Biochemist: The target is the toxin component of a Fic family toxin-antitoxin system from Actinomycetes, possibly just one domain. Its sequence is: MSPVIRVDVGWVLQIQSAISPLNVPIADWGVLGFMADRHKFERERGVLYYEEPASRAATFLHTALLLRPFTDYNLVVGWSCTSQYMHVSGQPLQAKDDDLYELAQAVRAQEADLRTIAQRLEAWRTG

The starting binder is an antibody Fv: VH: QVQLVESGGGLVQPGRSLRLSCAASGFSKIFSALHWVRQVPGKGLEWVSGISAFENSKVYADFVKGRFTIARDNAKNSLFLQMNSLRAEDTALYYCAKVTLGYYSSGFYFDVWGQGTTVTVSS VL: AIQMTQSPSSLSASVGDRVTITCRTSQTDSKYFNWYQQKPGKAPKLLIYDGSKLQSGVPSRFSGSGYGTDFTLTISSLQPEDFATYFCQQFYSKRAAFGQGTKVEIK

Backbone model:
């Protein structure tokens, strides 16, 4: 029912610039491109890999934590992208910092995957 | 609320080492970067070092390079500064200070300070 | 390294005076420029952030302005509690620096 929101690298960089000093370097431009595009990858023509807003939003946090497109602030940028994507998809979030910290540690340790992120996002919706 | 309490200061001879601690409470482990700032008695403030929240990325002032090491232990809510090869000019009051990070945060500044711990480097 | 130079290093003023403190930074495209007040025996207290934004709870007689590398803190009508030392401070690329301070003393 809700339209699929598609974003790009410019959107990610605007979010990054709102969080941290403008000159924090990009560590890997290829990973940044992947982070920006992953949510809208198609399994087949017209069929997305990530069919639910929470699954699409989870791709930003997951990619940022594991592949580290920036030299620093990857959790903050990744989470901000995930949270903003849920907001523009009509599903705003509210999460406690300690809960997000525990999820991020689990993802970095590869004890939690994209599905786990998406399930937590669904539980944190306010609307 | 966020509280920062420094300890570990004291009198040491030049060339020796000292480890400062900062007990922190009430802060976000994700959205709080932690820093050391020092002040020579009767003089100005001097930034020493910082460590990012989750990534634990470390930065140092040029004068510190190679002698001091910053670390944080989020399980114990603690920040540390290992100071080696101390010199007389390292004599100062050392503050622990916090910076809040986040999307739409209302600025980028030291929002909480501790009371400081005094380091005196003297023969 | 960020170089920050405050002027003057000290000044004497009377209650009711308008006080102006300037700070120049070596960073030509400066963001995250802040002003702090420090009283003896106390940690610094934030007054102004992002060059001109007043921190919650700070009296409106404090104001900040600036462009490029030159920034100014103004106290429009000095009060007895404003006798203190003032510092400019900046973040750039995760690093920080402070000006050397300006001591405001009672005349």
């Amino acid at each position: 029912m809700s339209p699929v929101i598609r974003v790009d690298v410019g959107w990610v960089l605007q979010i990054q610039s709102a969080i941290s000093p403008l000159n924090v370097p990009i560590a890997d431009w290829g990973v940044l491109g992947f982070m920006a595009d992953r949510h809208k990858f198609e399994r087949e023509r017209g069929v997305l890999y990530y069919e639910e807003p929470a699954s699409r939003a989870a791709t930003f946090l997951h990619t940022a934590l594991l592949l580290r497109p920036f030299t620093d602030y990857n959790l903050v940028v990744g989470w901000s992208c995930t949270s903003q994507y849920m907001h523009v998809s009509g599903q705003p979030l509210q999460a406690k910092d300690d809960d997000l910290y525990e999820l991020a540690q689990a993802v970095r340790a590869q004890e939690a995957d994209l599905r786990t992120i998406a399930q937590r996002l669904e539980a944190w919706r306010t609307g | 609320q966020v509280q920062l309490v420094e300890s570990g200061g004291g009198l040491v001879q030049p060339g020796r080492s000292l480890r400062l601690s900062c007990a922190a409470s009430g802060f976000s482990k994700i959205f709080s970067a932690l820093h050391w700032v020092r002040q020579v008695p009767g003089k100005g403030l001097e930034w020493v070092s910082g460590i990012s929240a989750f990534e634990n990325s470390k930065v140092y002032a040029d004068f510190v390079k190679g002698r001091f090491t910053i670390a944080r232990d989020n399980a114990k809510n603690s920040l540390f500064l290992q100071m080696n090869s101390l010199r007389a000019e390292d004599t100062a009051l050392y503050y622990c200070a916090k910076v809040t990070l986040g999307y739409y945060s209302s600025g980028f500044y030291f929002d909480v300070w501790g009371q400081g711990t005094t380091v005196t480097v003297s023969s | 390294a960020i170089q920050m130079t405050q002027s003057p290093s000290s000044l004497s003023a009377s209650v009711g005076d308008r006080v102006t403190i300037t700070c120049r930074t070596s960073q030509t495209d400066s963001k995250y420029f802040n002003w702090y007040q420090q009283k003896p025996g106390k940690a610094p207290k934030l007054l102004i952030y992002d060059g001109s934004k007043l921190q919650s709870g700070v009296p409106s007689r404090f104001s900040g302005s600036g462009y490029g590398t030159d920034f100014t803190l103004t106290i429009s009508s000095l009060q007895p509690e404003d006798f203190a030392t003032y510092f400019c401070q900046q973040f750039y690329s995760k690093r920080a620096a402070f000006g050397q301070g300006t001591k405001v003393e009672i005349k």

Where is the site?

Structural biologist: It spans several helices and adjoining loops, mixing hydrophobic and charged side chains. Every gain, loss or tie I describe is a computed estimate, as is every structure; nothing is measured. Numbering runs sequentially along each chain.

Biochemist: Heavy-chain F54, in CDR-H2, nestles against target L65, L75, Y101, A104, Q105 and R108. Does F54L cost us any binding?

Structural biologist: Yes, predicted binding falls, so the starting design remains our baseline. Leucine reaches only target L75 and Y101, probably filling the pocket less well than the ring.

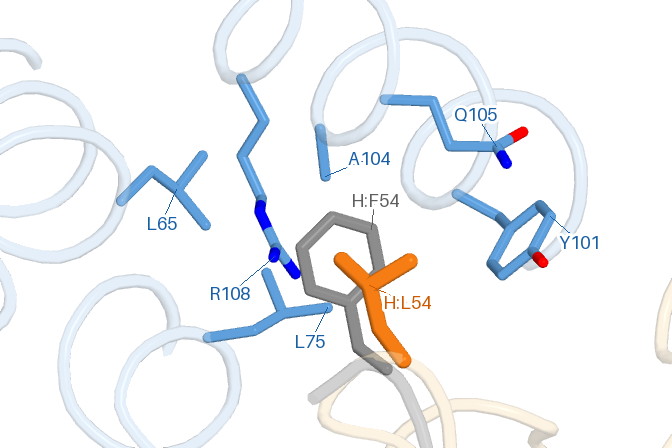
Heavy-chain F54L beside target L65, L75, Y101 and R108, with the old side chain gray, the new one orange and target residues blue. Dashes in these pictures mark polar contacts in a single prediction; the text counts only contacts that most of the models share.

Biochemist: Heavy-chain K29, in CDR-H1, rests against target Y101. I wonder whether K29L makes a weaker binder.

Structural biologist: Yes, far weaker by prediction. The mutant cannot be placed reliably on the target, so contacts don't explain why.

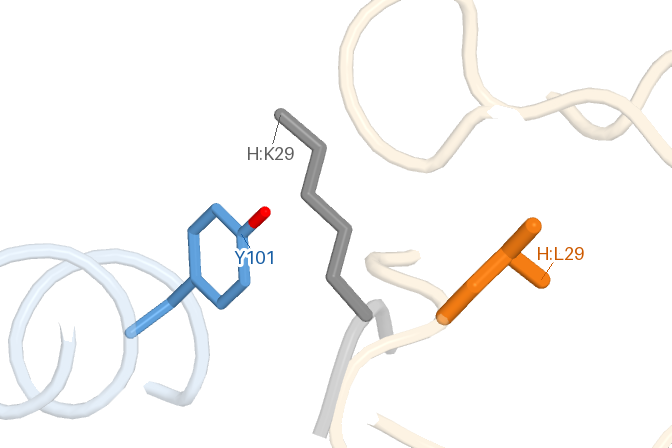
Heavy-chain K29L beside target Y101.

Biochemist: Heavy-chain I30 touches target L75, D97, L100 and Y101, next to the pocket holding heavy-chain F54. What happens with I30F plus F54Y?

Structural biologist: Predicted binding gets much weaker, with no dependable pose. Two larger side chains may crowd this patch, though either alone could be responsible.

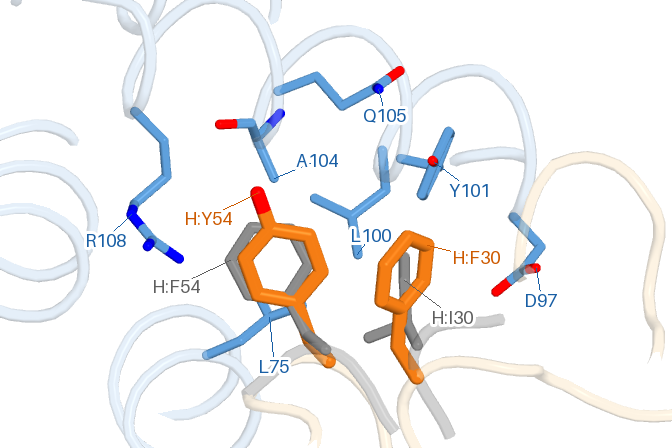
Heavy-chain I30F and F54Y near target L75, L100, Y101 and R108.

Biochemist: Heavy-chain S28 hydrogen-bonds to target D97, and heavy-chain Y103, in CDR-H3, contacts target I15, A18, I19 and S80. Say we introduce S28L and Y103W. Gain, loss or no real change?

Structural biologist: No real change is predicted, and the baseline stays. Leucine lets go of target D97, and tryptophan retains only target S80. Those losses don't explain the tie.

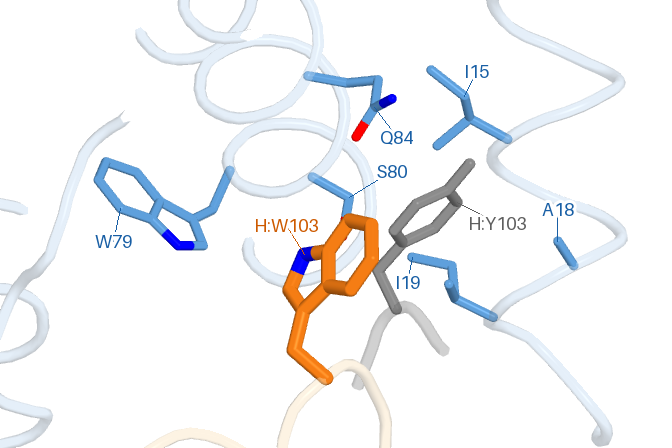
Heavy-chain Y103W near target I15, A18, I19 and S80.

Biochemist: Take heavy-chain S28E, L101G, Y104E and F108Y. The old residues touch target D97, Y73, Q84 (faintly) and P21, respectively. Is there a cost?

Structural biologist: Yes, a large predicted loss, and the pose is uncertain. Glutamate might repel target D97, and glycine offers target Y73 no side chain, but neither effect is isolated.

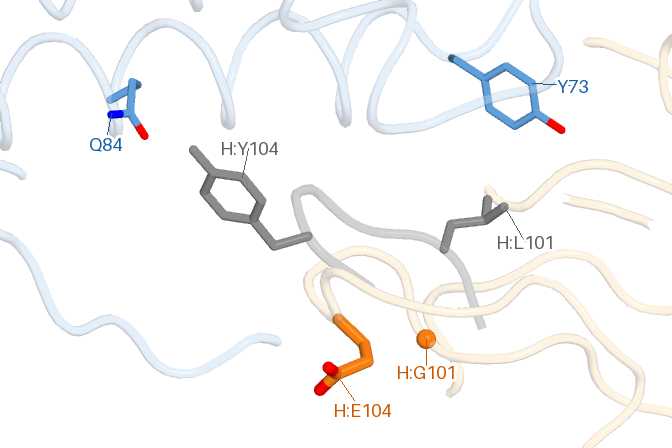
Heavy-chain Y104E and L101G near target Y73 and Q84, with the mutant overlaid on the baseline's pose.

Biochemist: Heavy-chain I30 sits on its largely hydrophobic patch, while heavy-chain S52, heavy-chain Y104 and light-chain K31 graze target D72, Q84 and L22, respectively. Do heavy-chain I30K, S52G and Y104P with light-chain K31R weaken the binder?

Structural biologist: Yes, greatly, in the prediction. The new lysine keeps only target D97, and glycine and proline make no lasting contact. Arginine touches target L22 and hydrogen-bonds to the target S17 backbone. Placing a charge on the hydrophobic patch plausibly contributes to the loss.

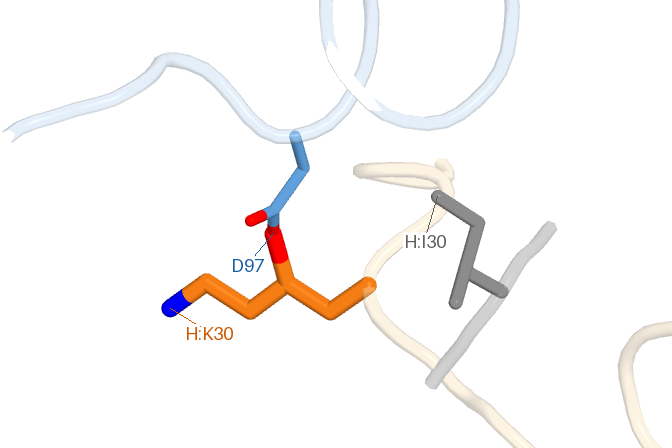
Heavy-chain I30K near target D97, with the old binder overlaid on the new pose.

Biochemist: Heavy-chain F54 occupies its pocket, and heavy-chain S57 hydrogen-bonds to target D72. What happens with F54Q and S57H?

Structural biologist: Modelled binding drops sharply, leaving no trustworthy pose. Polar glutamine may suit the pocket poorly, or histidine may crowd target D72.

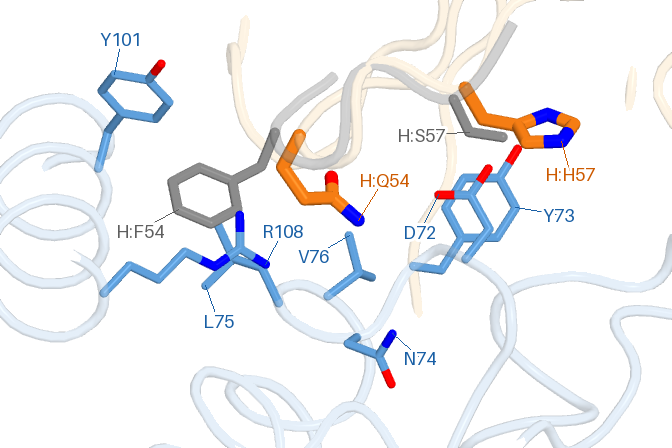
Heavy-chain F54Q and S57H near target D72, L75, Y101 and R108.

Biochemist: Say we put a different ring in that pocket, with heavy-chain F54H alone. Gain, loss or neither?

Structural biologist: A predicted loss. Histidine keeps target L75, Y101 and R108 but misses L65, A104 and Q105. A smaller, more polar ring seems a poorer fit.

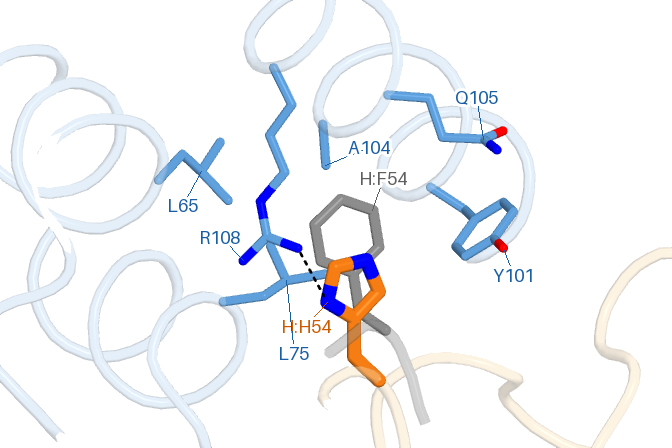
Heavy-chain F54H among target L65, L75, Y101, A104, Q105 and R108.

Biochemist: Heavy-chain L101, in CDR-H3, leans on target Y73. Does L101I cost anything?

Structural biologist: No, it gains predicted binding and becomes the baseline. Isoleucine still touches target Y73, while heavy-chain F31 loses target L100, so contacts don't explain the gain. Branching nearer the backbone might steady the loop.

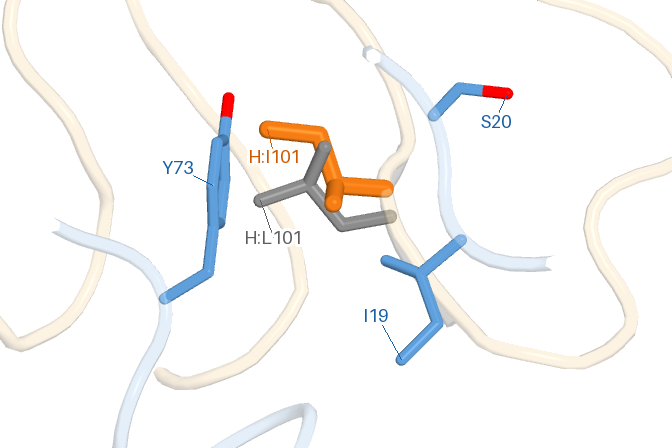
Heavy-chain L101I near target I19, S20 and Y73.

Biochemist: Heavy-chain S28 and S52 now hydrogen-bond to target D97 and D72, respectively. Heavy-chain I30 touches target L75, L100 and Y101, and heavy-chain F31 touches target V76 and D97. Is a mutant with S28N, I30L, F31I and S52R weaker?

Structural biologist: Yes, it is expected to be far weaker, and its placement is unresolved. Reshaped hydrophobic packing or arginine's bulk could be responsible.

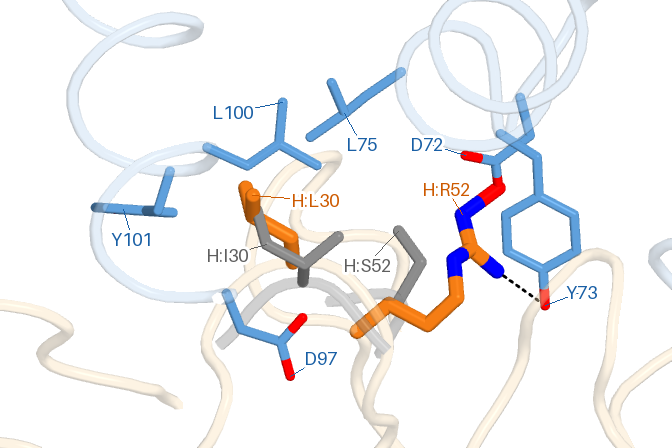
Heavy-chain I30L and S52R near target D72, Y73, L75 and Y101.

Biochemist: Heavy-chain E55 salt-bridges to target R108 and hydrogen-bonds to the backbone of target N74 and L75. Heavy-chain S28 meets target D97, light-chain Y32 meets target S20 and P21, and light-chain Y92 meets target N23. What happens with heavy-chain S28I and E55D plus light-chain Y32K and Y92L?

Structural biologist: Computed binding gets far weaker, without a reliable pose. Aspartate may be too short for glutamate's polar network, but the other mutations confound that reading.

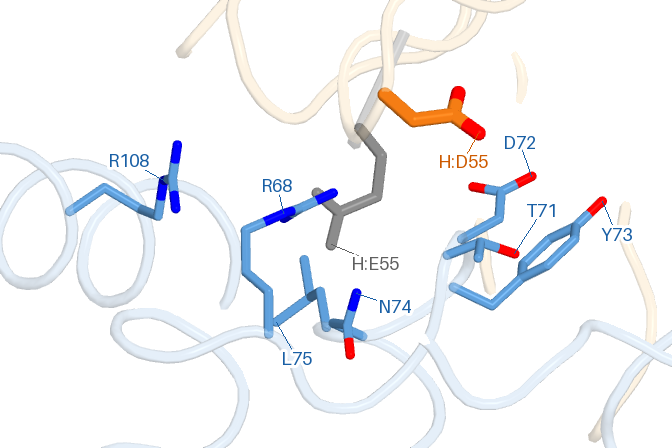
Heavy-chain E55D near target D72, N74, L75 and R108.

Biochemist: Heavy-chain I30 contacts target L75, L100 and Y101, while light-chain S93, in CDR-L3, brushes target N23. Say we make I30V and S93G. Gain, loss or no change?

Structural biologist: A predicted gain, and both join the baseline. Valine keeps the same partners, and glycine skims target L22 and N23. A more compact fit or a freer loop might help, but the contacts don't settle it.

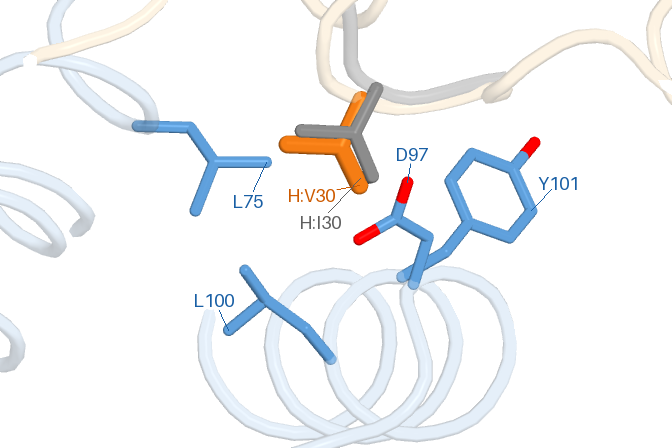
Heavy-chain I30V near target L75, D97, L100 and Y101.

Biochemist: Heavy-chain A53 has no stable contact, and heavy-chain S57 hydrogen-bonds to target D72. Heavy-chain G102 grazes target A18, I19 and V76, and heavy-chain F108 lies against target P21. Do A53P, S57T, G102R and F108Y cost us binding?

Structural biologist: No, predicted binding rises, and all four enter the baseline. Proline meets target Y73, threonine preserves the hydrogen bond, arginine salt-bridges to target D97, and tyrosine rests on target L22. Added packing and charge pairing probably help, though no single mutation can take the credit.

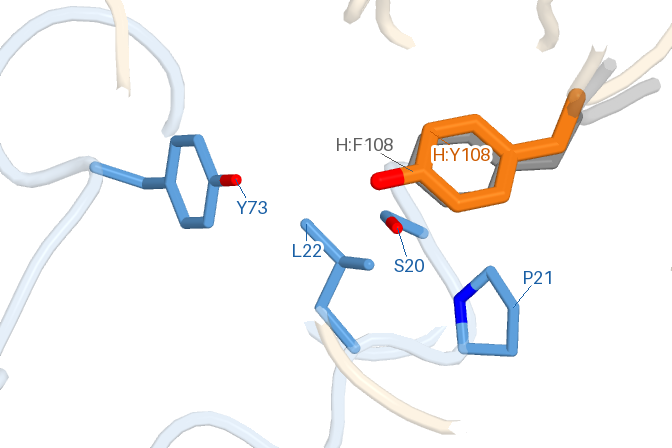
Heavy-chain F108Y near target S20, P21, L22 and Y73.

Biochemist: Light-chain K94 salt-bridges to target D72 and touches target Y73. Might K94R make a weaker binder?

Structural biologist: Not weaker, just about equivalent by prediction, so lysine stays. Arginine trades target Y73 for L22 but keeps the salt bridge, suggesting either positive side chain serves.

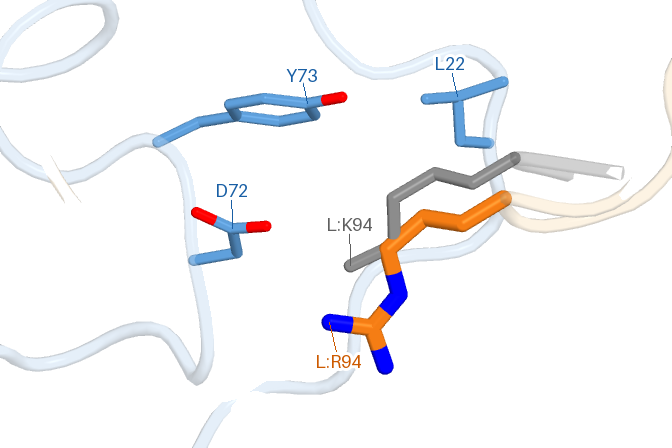
Light-chain K94R near target L22, D72 and Y73.

Biochemist: Heavy-chain F54 still fills its pocket, and heavy-chain Y103 covers target I15, A18, I19 and S80. What happens with F54T and Y103F?

Structural biologist: Modelled binding gets weaker. Threonine reaches only target L75 and Y101, phenylalanine only target I19 and S80, and heavy-chain R102 loses its salt bridge. An underfilled pocket would echo heavy-chain F54L, though both mutations may contribute.

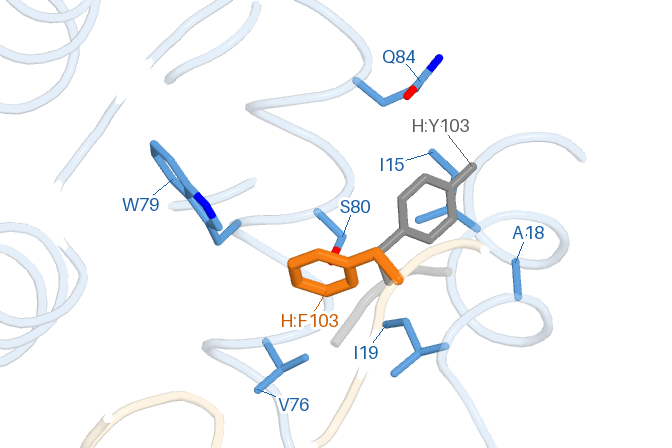
Heavy-chain Y103F near target I15, A18, I19 and S80.

Biochemist: Say we make heavy-chain F31R, F54W, I101S and Y108M. Heavy-chain F31 contacts target V76, W79, D97 and L100; the others meet the pocket, target Y73 and target L22, respectively. Gain, loss or neither?

Structural biologist: A large predicted loss, and the pose shifts. Arginine salt-bridges to target D97, tryptophan lies on target L75, V76, L100 and Y101, and serine and methionine hold no stable contact. Disrupted packing probably outweighs the new charge pairing.

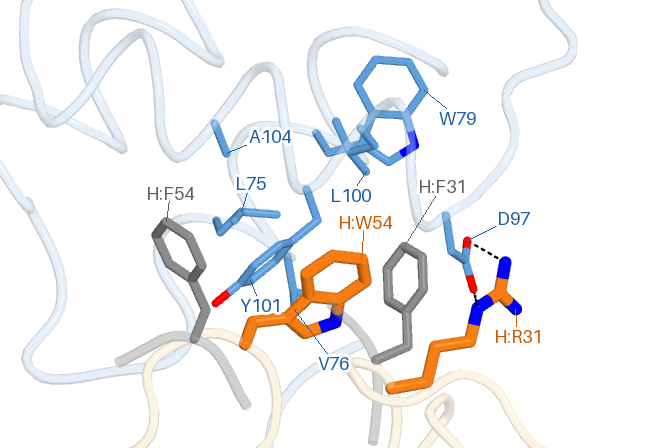
Heavy-chain F54W and F31R near target L75, V76, W79, D97 and Y101.

Biochemist: Which design comes out best overall?

Structural biologist: The one carrying heavy-chain I30V, A53P, S57T, L101I, G102R and F108Y with light-chain S93G. Its predicted binding is far better than the starting design's, and its interface is confidently modelled. Its sequence is: VH: QVQLVESGGGLVQPGRSLRLSCAASGFSKVFSALHWVRQVPGKGLEWVSGISPFENTKVYADFVKGRFTIARDNAKNSLFLQMNSLRAEDTALYYCAKVTIRYYSSGYYFDVWGQGTTVTVSS VL: AIQMTQSPSSLSASVGDRVTITCRTSQTDSKYFNWYQQKPGKAPKLLIYDGSKLQSGVPSRFSGSGYGTDFTLTISSLQPEDFATYFCQQFYGKRAAFGQGTKVEIK

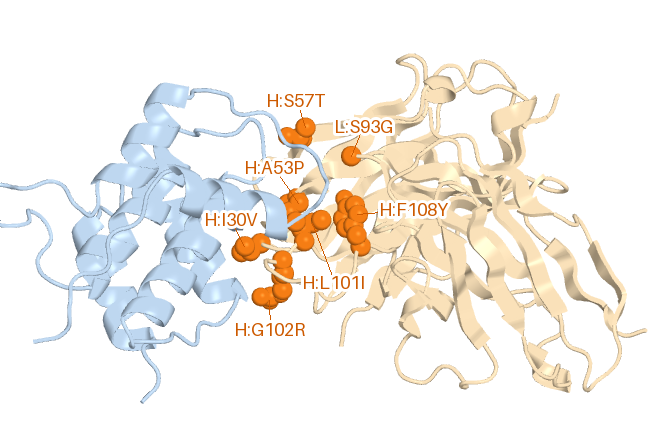
The whole final complex, with the target pale blue, the binder pale orange and side chains that differ from the start as orange spheres.

Biochemist: So what does this target want from a binder?

Structural biologist: The predictions favor closely fitted hydrophobic side chains around target L75 and Y101: phenylalanine at heavy-chain 54, with compact valine at heavy-chain 30 and phenylalanine at heavy-chain 31. Against target Y73, they prefer isoleucine to leucine at heavy-chain 101, and the best design adds heavy-chain P53.

Around that core, the favored design matches charges: heavy-chain E55 with target R108, heavy-chain R102 with target D97, and light-chain K94, or equally arginine, with target D72. Small hydroxyl side chains at heavy-chain 52 and 57 also engage target D72. Much of this rests on contacts and combined mutations, so individual contributions are uncertain. Heavy-chain 28 and 103 appear to tolerate some change.

The predictions argue against leucine at heavy-chain 29 and smaller or more polar residues at heavy-chain 54. More tentatively, they disfavor extra bulk at heavy-chain 30 or 54, and positive charge at heavy-chain 30 or 31.